The target is the probable Fe(2+)-trafficking protein.

Target sequence: MQRIIFCEYEQRDTEGLDFVPYPGELGQKIFACIGKVGWAAWLVHQTMLINENRLSPRNPSHRAFLEEELNKFLFERRVAKPEGYIEPDA

Starting nanobody, numbered sequentially along its chain: EVQLVESGGGVVQPGGSLRLSCAASGFTTPPLMMYWYRQAAGIERELIASILGGDFPEYVDSVKGRFTISRDNSENTMYLQMNSLRAEDTGLYYCAALRILSPRRGTSSVYWGQGTLVTVSS

Co-folded model of the target and the binder:
Amino acid sequence: MQRIIFCEYEQRDTEGLDFVPYPGELGQKIFACIGKVGWAAWLVHQTMLINENRLSPRNPSHRAFLEEELNKFLFERRVAKPEGYIEPDA
Amino acid sequence: EVQLVESGGGVVQPGGSLRLSCAASGFTTPPLMMYWYRQAAGIERELIASILGGDFPEYVDSVKGRFTISRDNSENTMYLQMNSLRAEDTGLYYCAALRILSPRRGTSSVYWGQGTLVTVSS
């Protein structure tokens, strides 16, 4: 039985994750509100951020940066622009 | 066929150590993320540690400083070194792997092992 959720990233009903993918309250929010497509997109984006910014796994500030970017990417992508624009396929 | 097989579970006393292994086979490309989850009786399965590639571990607060996740890319094996074990660490430990099938389409697959039991009791 597929679990269908409203995905805040895709802004549509879609298949949710079968597991909580991130620790803490943020992980519960992702589980409830982000579909498989949105999570996969974030993981790809995260890899790009790590490579482009040369992030170090030992640096707590870099880990905090990634968590902040996670929130922006999944939940705060709504920008103050005309809603009529067609965004690139994400 | 993709398979994940956990091993290394057992019975230990509080303060003891265990090293869990997760052997991954059947992957044509290495999975992007690998995870350790645990499930205690009467509780939903919880994430305890994850690793992106071989370099970016994350942990829940309850295991930070005690558990270390690592991954050997040449062997397709993930490890969880568990030190200073406590009774609350008792549970069935699962590994999981996420592979991105199509970044453009956003498709992915998640694979699970069957679990290895860890019991911490005095």

All structures and binding effects here are computed, not measured.

## Round 1: E58N

Does E58N, in the binder's CDR2, favour or disfavour binding to the target?

Prediction: It disfavours binding. E58 only grazes the target's R63, and the asparagine variant cannot be placed on the target with confidence. Glutamate's negative charge complements arginine, so losing that attraction may be the cost. The starting design remains the running best.

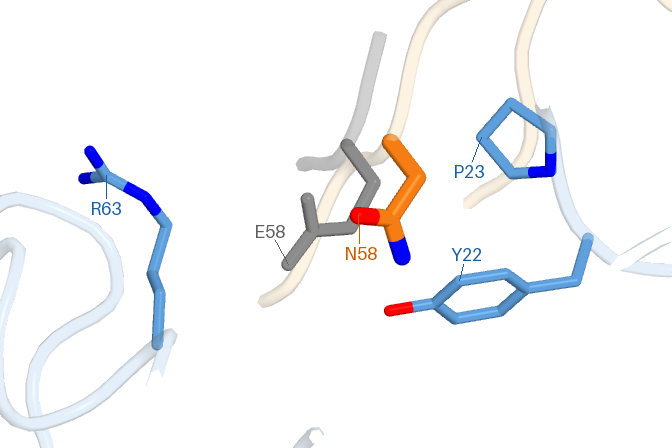
E58N beside target Y22, P23 and R63, with the old side chain in gray, the new one in orange and target residues in blue. Dashes in these pictures mark polar contacts in a single prediction; only those that persist from model to model count as bonds in the text.

## Round 2: S108T

Is it true that S108T, in the binder's CDR3, would leave binding unaffected?

Prediction: Yes, essentially unaffected. S108 makes only glancing contact with the target's A40. Threonine keeps the hydroxyl and adds a methyl group, which plausibly matters little at so marginal a contact, though the variant has no reliable pose to confirm this. The mutation is not kept.

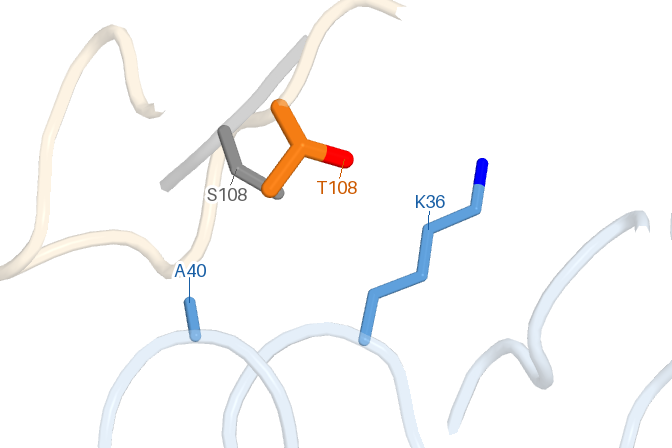
S108T with target K36 and A40.

## Round 3: M33T

If the running best acquires M33T in CDR1, which way would binding move?

Prediction: Downward, most likely. M33 rests against L43 on a target helix, while the threonine variant's placement is uncertain. Methionine is long, flexible and nonpolar, and a short, branched side chain probably cannot meet that leucine in the same way. M33 stays.

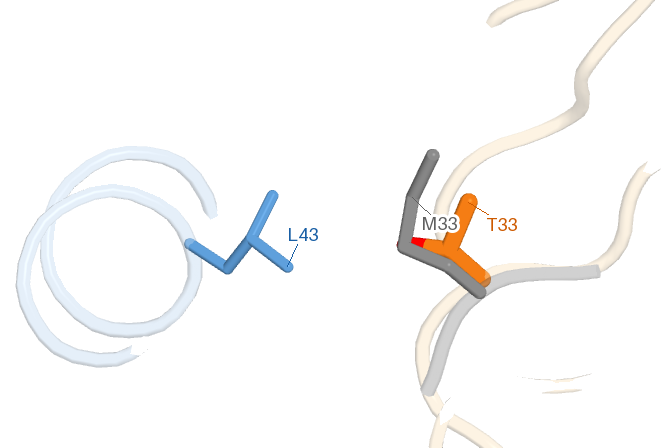
M33T next to target L43.

## Round 4: G106D

Does G106D, in CDR3, make this nanobody a weaker binder?

Prediction: Yes, a weaker binder. G106 lightly brushes the target's K36, V37 and A40, and no dependable pose emerges with aspartate. The lysine might seem a natural partner for an acid, but valine and alanine offer nothing to replace the water around a charged group, which may explain the loss. The running best is unchanged.

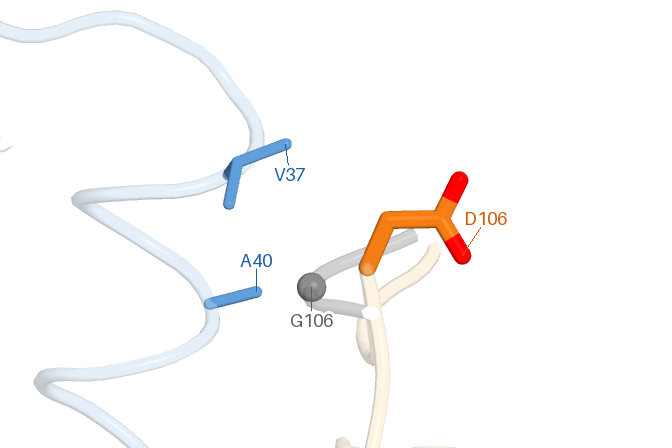
G106D with target V37 and A40.

## Round 5: G106L

Does G106L, at the same binder position, favour or disfavour binding?

Prediction: It favours binding, by a wide margin. Where glycine hardly reaches the target helix, leucine packs against its V37, A40 and A41. These small nonpolar residues form a patch that a hydrophobic side chain can cover, and burying it is the likely source of the gain.

Elsewhere, binder Y35 picks up contact with target F19, while binder P103 leaves target V44. G106L is carried forward into the new running best.

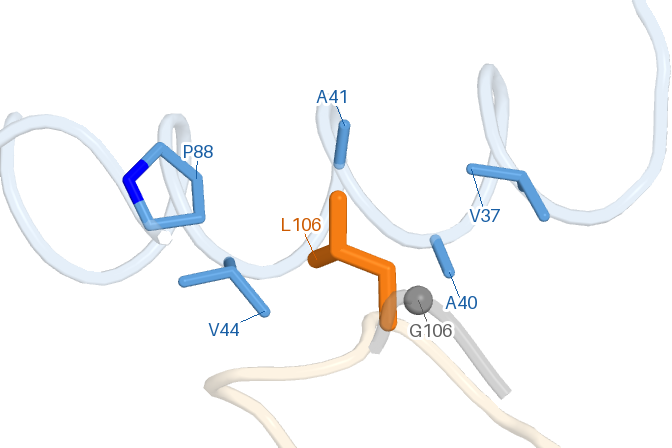
G106L among target V37, A40, A41, V44 and P88.

## Round 6: L98Y

Would L98Y, in the binder's CDR3, leave binding unaffected?

Prediction: Yes, it stays about the same. Tyrosine keeps leucine's contact with target L43 and also reaches F19 and W39. Binder Y35, L47 and D55 gain contacts with target P21, V20 and P57, respectively. However, binder M33 loses target L43, and binder F56 loses target L55. The gains and losses may simply cancel, so a side chain that touches more is not necessarily an improvement. L98 stays.

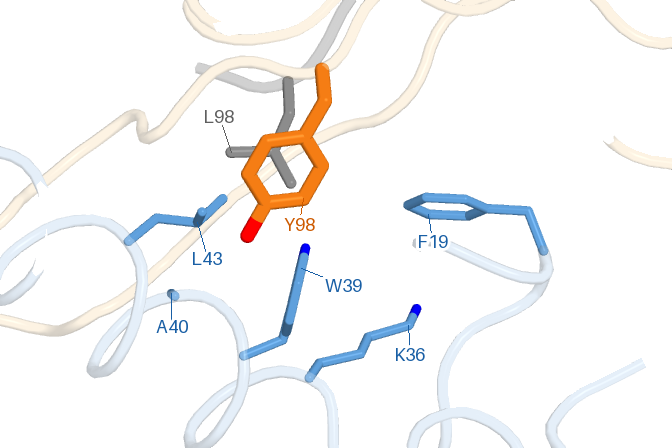
L98Y with target F19, K36, W39, A40 and L43.

## Round 7: F56W

Suppose the running best acquires F56W in CDR2: which way would binding move?

Prediction: Upward, most likely. F56 sits against the target's I50, L55, S56, P57 and L66, a largely nonpolar site where helix and loop residues meet. Tryptophan keeps all of these and adds target R63, while binder Y35 gains target P21. The larger ring system probably fills the site more completely, and its broad face suits packing beside an arginine. F56W joins G106L in the running best.

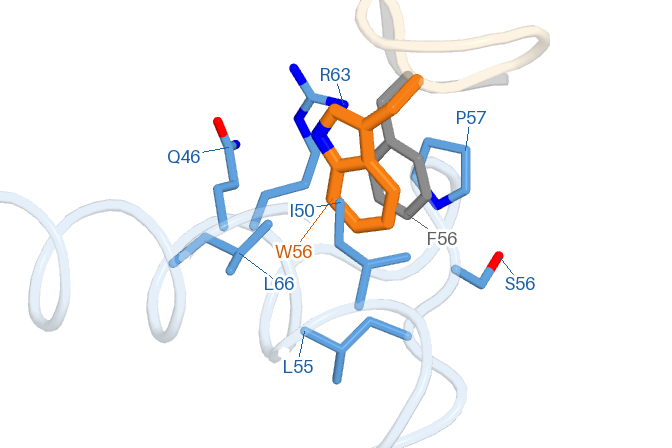
F56W with target Q46, I50, L55, S56, P57, R63 and L66.

## Round 8: L32T

Would L32T, in CDR1, make the nanobody a weaker binder?

Prediction: Not weaker, just about equivalent. Both leucine and threonine lie against the target's L43. Threonine's methyl group may supply enough nonpolar surface to maintain this contact despite the smaller side chain. With no clear gain, the running best keeps L32.

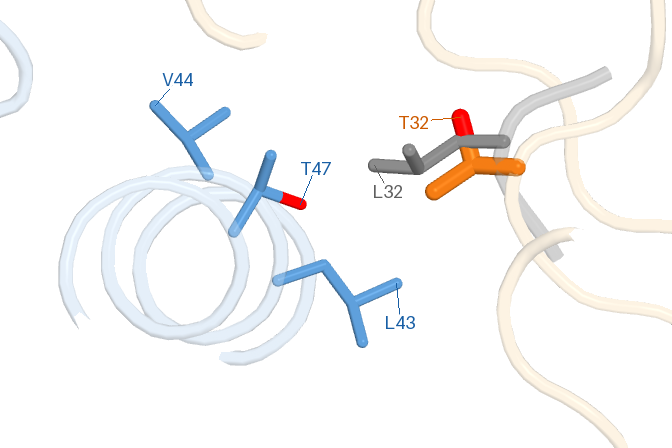
L32T beside target L43, V44 and T47.

## Round 9: M33L

Is binding favoured or disfavoured by M33L in the binder's CDR1?

Prediction: It is disfavoured. Leucine meets target L43 just as methionine does, so the contacts do not explain the drop. Since threonine also fares worse here, one possibility is that the position needs methionine's flexible, unbranched shape. M33 is retained.

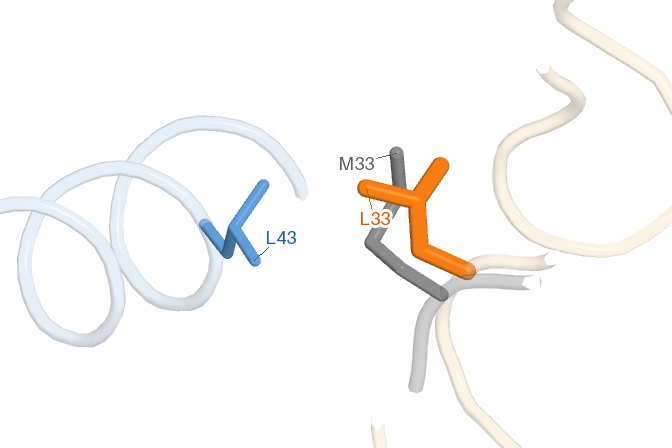
M33L with target L43.

## Round 10: Y35I

Is it true that binding would be unaffected by Y35I in the binder's CDR1?

Prediction: No, binding would drop. Y35 lies against the target's F19 and P21 and forms a hydrogen bond with its W39. Isoleucine, with neither ring nor hydroxyl, keeps only a faint contact with F19. Binder L47 picks up target P21, but that apparently cannot replace tyrosine's combination of packing and hydrogen bonding. Y35 stays.

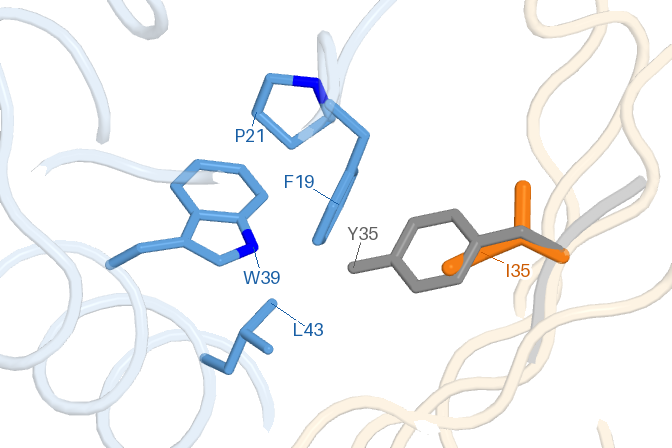
Y35I with target F19, P21, W39 and L43.

## Round 11: D55G

If D55G is introduced into CDR2 of the running best, in which direction would binding move?

Prediction: Upward, most likely. Aspartate and glycine both merely skim the target's P57, so direct contact does not account for the gain. The changes appear elsewhere: binder L32 now reaches target V44, and binder L52 reaches target L43. Glycine's backbone freedom, or the removal of a charge, may let the binder settle more snugly against the helix. D55G is carried forward with F56W and G106L.

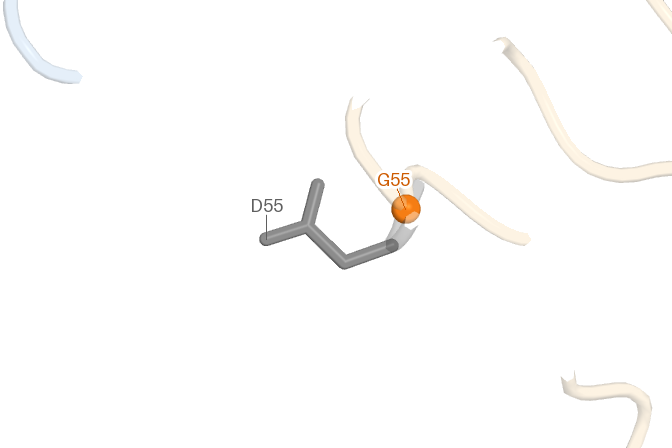
D55G, with no target residue close enough to be drawn.

## Round 12: W56V

Does W56V, in CDR2, make the running best a weaker binder?

Prediction: Yes, a far weaker one. Tryptophan spans the target's I50, L55, S56, P57, R63 and L66, of which valine reaches only P57. The binder's own P57 loses its backbone hydrogen bond to target R63, and the contacts gained with D55G disappear. Valine seems too small for the site, and the wider losses suggest that the ring also helps position the rest of the binder. W56 stays.

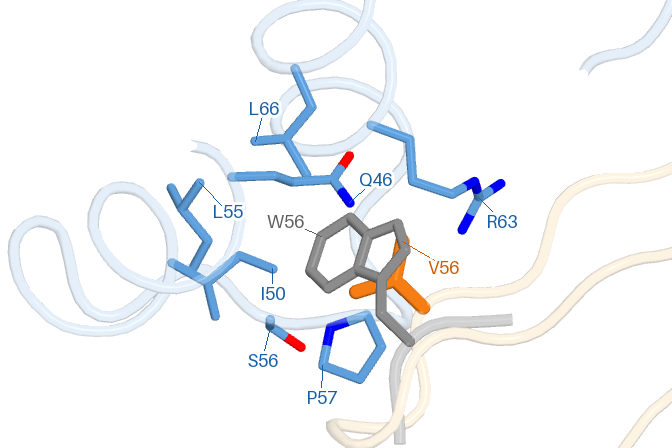
W56V with target Q46, I50, L55, S56, P57, R63 and L66.

## Round 13: W56F

Does W56F, which restores the binder's original residue here, favour or disfavour binding?

Prediction: It disfavours binding. Phenylalanine touches the same target residues as tryptophan, this time including R63. Yet binder L32, L52 and P57 lose their packing against target V44, L43 and P57, respectively. The smaller ring may fill the site less fully and support the surrounding interface less well. Tryptophan is thus preferred both with and without D55G, and it is kept.

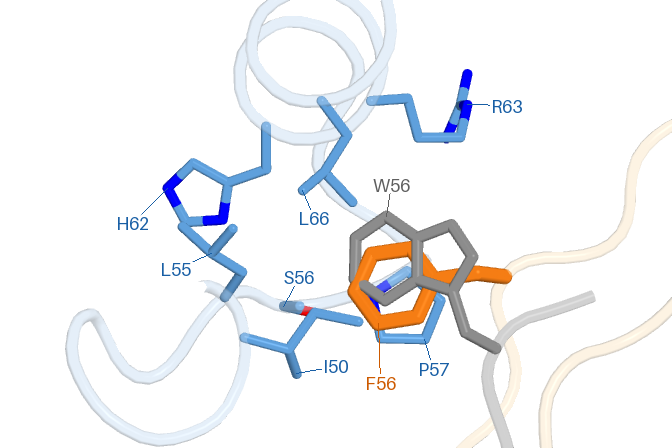
W56F with target I50, L55, S56, P57, H62, R63 and L66.

## Round 14: L32Q

Would L32Q, in the binder's CDR1, leave binding as it is?

Prediction: No, binding would drop. L32 now rests on both target L43 and V44, whereas glutamine scarcely reaches L43. Binder Y35 loses its hydrogen bond to target W39, and binder L52 and P57 lose packing against target L43 and P57. New contacts from binder L47 to target V20 and binder I100 to target L43 do not compensate.

Threonine is tolerated on the earlier design in round 8, so polarity alone may not be the problem. Glutamine's longer, amide-tipped side chain probably suits this nonpolar surface less well. L32 stays.

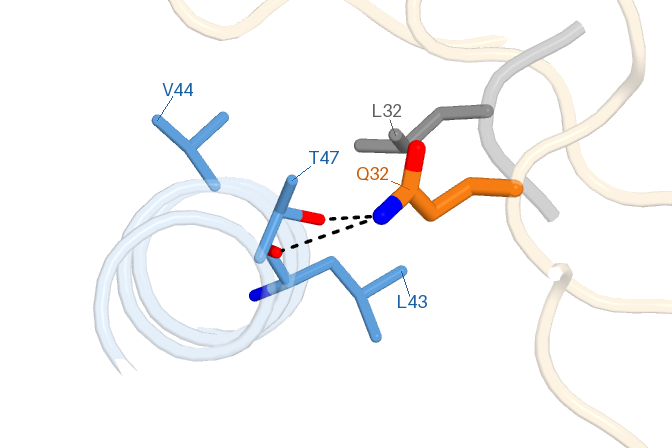
L32Q beside target L43, V44 and T47.

## Round 15: W56N

Were the running best to acquire W56N in CDR2, which way would binding move?

Prediction: Steeply downward, most likely. Tryptophan covers the site around target I50, L55 and L66, while the asparagine variant yields no trustworthy pose from which to read contacts. Being small and polar, asparagine presumably offers neither the bulk nor the nonpolar surface of an aromatic ring. The mutation is discarded.

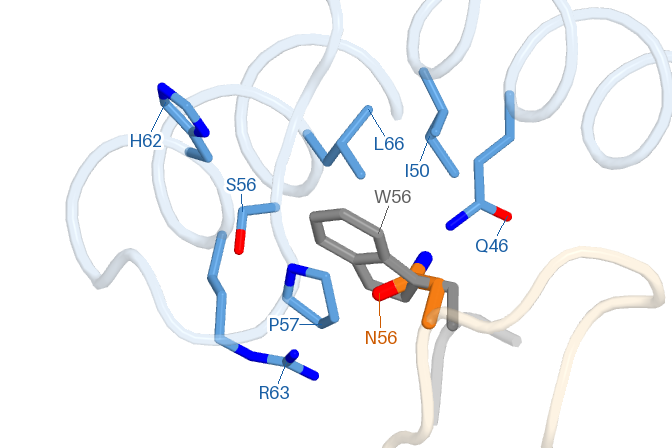
W56N laid onto the earlier design's pose, with target Q46, I50, S56, P57, H62, R63 and L66.

## Round 16: L106K

Does L106K, in CDR3, leave the nanobody a weaker binder?

Prediction: Yes, a weaker binder. In the running best, L106 covers the target's A40 and A41, and lysine retains only A41. Its hydrocarbon stem can still pack, but its charged tip probably suits the patch poorly, in keeping with the aspartate result in round 4. L106 stays.

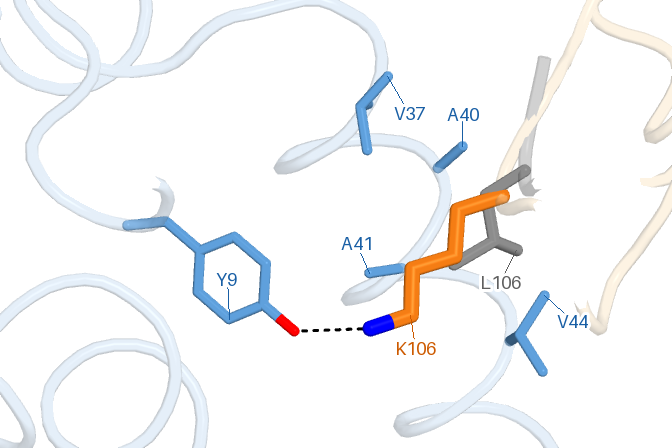
L106K with target Y9, V37, A40, A41 and V44.

## The overall best

The best design combines D55G, F56W and G106L. It is predicted to bind far better than the starting nanobody, and its interface is modelled with confidence.

Final sequence: EVQLVESGGGVVQPGGSLRLSCAASGFTTPPLMMYWYRQAAGIERELIASILGGGWPEYVDSVKGRFTISRDNSENTMYLQMNSLRAEDTGLYYCAALRILSPRRLTSSVYWGQGTLVTVSS

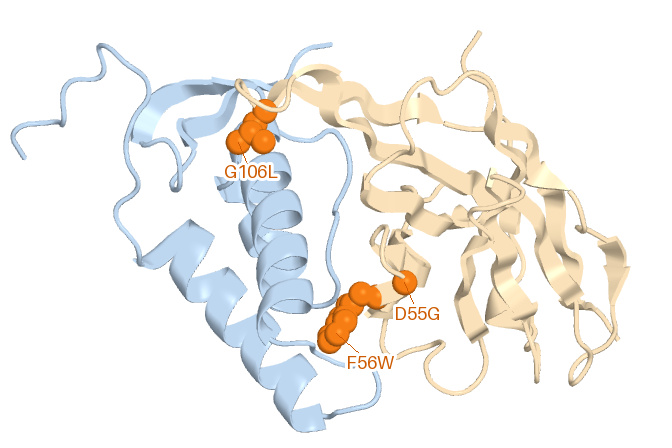
The whole final complex, with the target in pale blue, the binder in pale orange and the side chains that differ from the start as orange spheres.

## What this target wants from a binder

The predictions favour a large aromatic side chain at binder position 56, facing the site around target I50, L55, P57, R63 and L66. Tryptophan does best, followed by phenylalanine. Next door, glycine is preferred to aspartate at 55. Glutamate is worth keeping at 58, where the final model shows a salt bridge to target R63.

Along the target helix bearing A40, A41, L43 and V44, the predictions favour mostly nonpolar side chains: leucine at binder position 106, methionine at 33 and leucine at 32. Threonine at 32 and tyrosine at 98 are tolerated in the designs where they are tried, but bring no gain.

At the target loop from F19 to P23, tyrosine is favoured at binder position 35, where it packs on the loop and also hydrogen-bonds to target W39. The binder's framework residues Y37, L47, V60 and W112 contact this loop too, though no mutation tests their importance.

The predictions argue most strongly against small side chains such as valine or asparagine at binder position 56. They also disfavour a charge of either sign at 106, glutamine at 32, threonine or leucine at 33, isoleucine at 35 and asparagine at 58.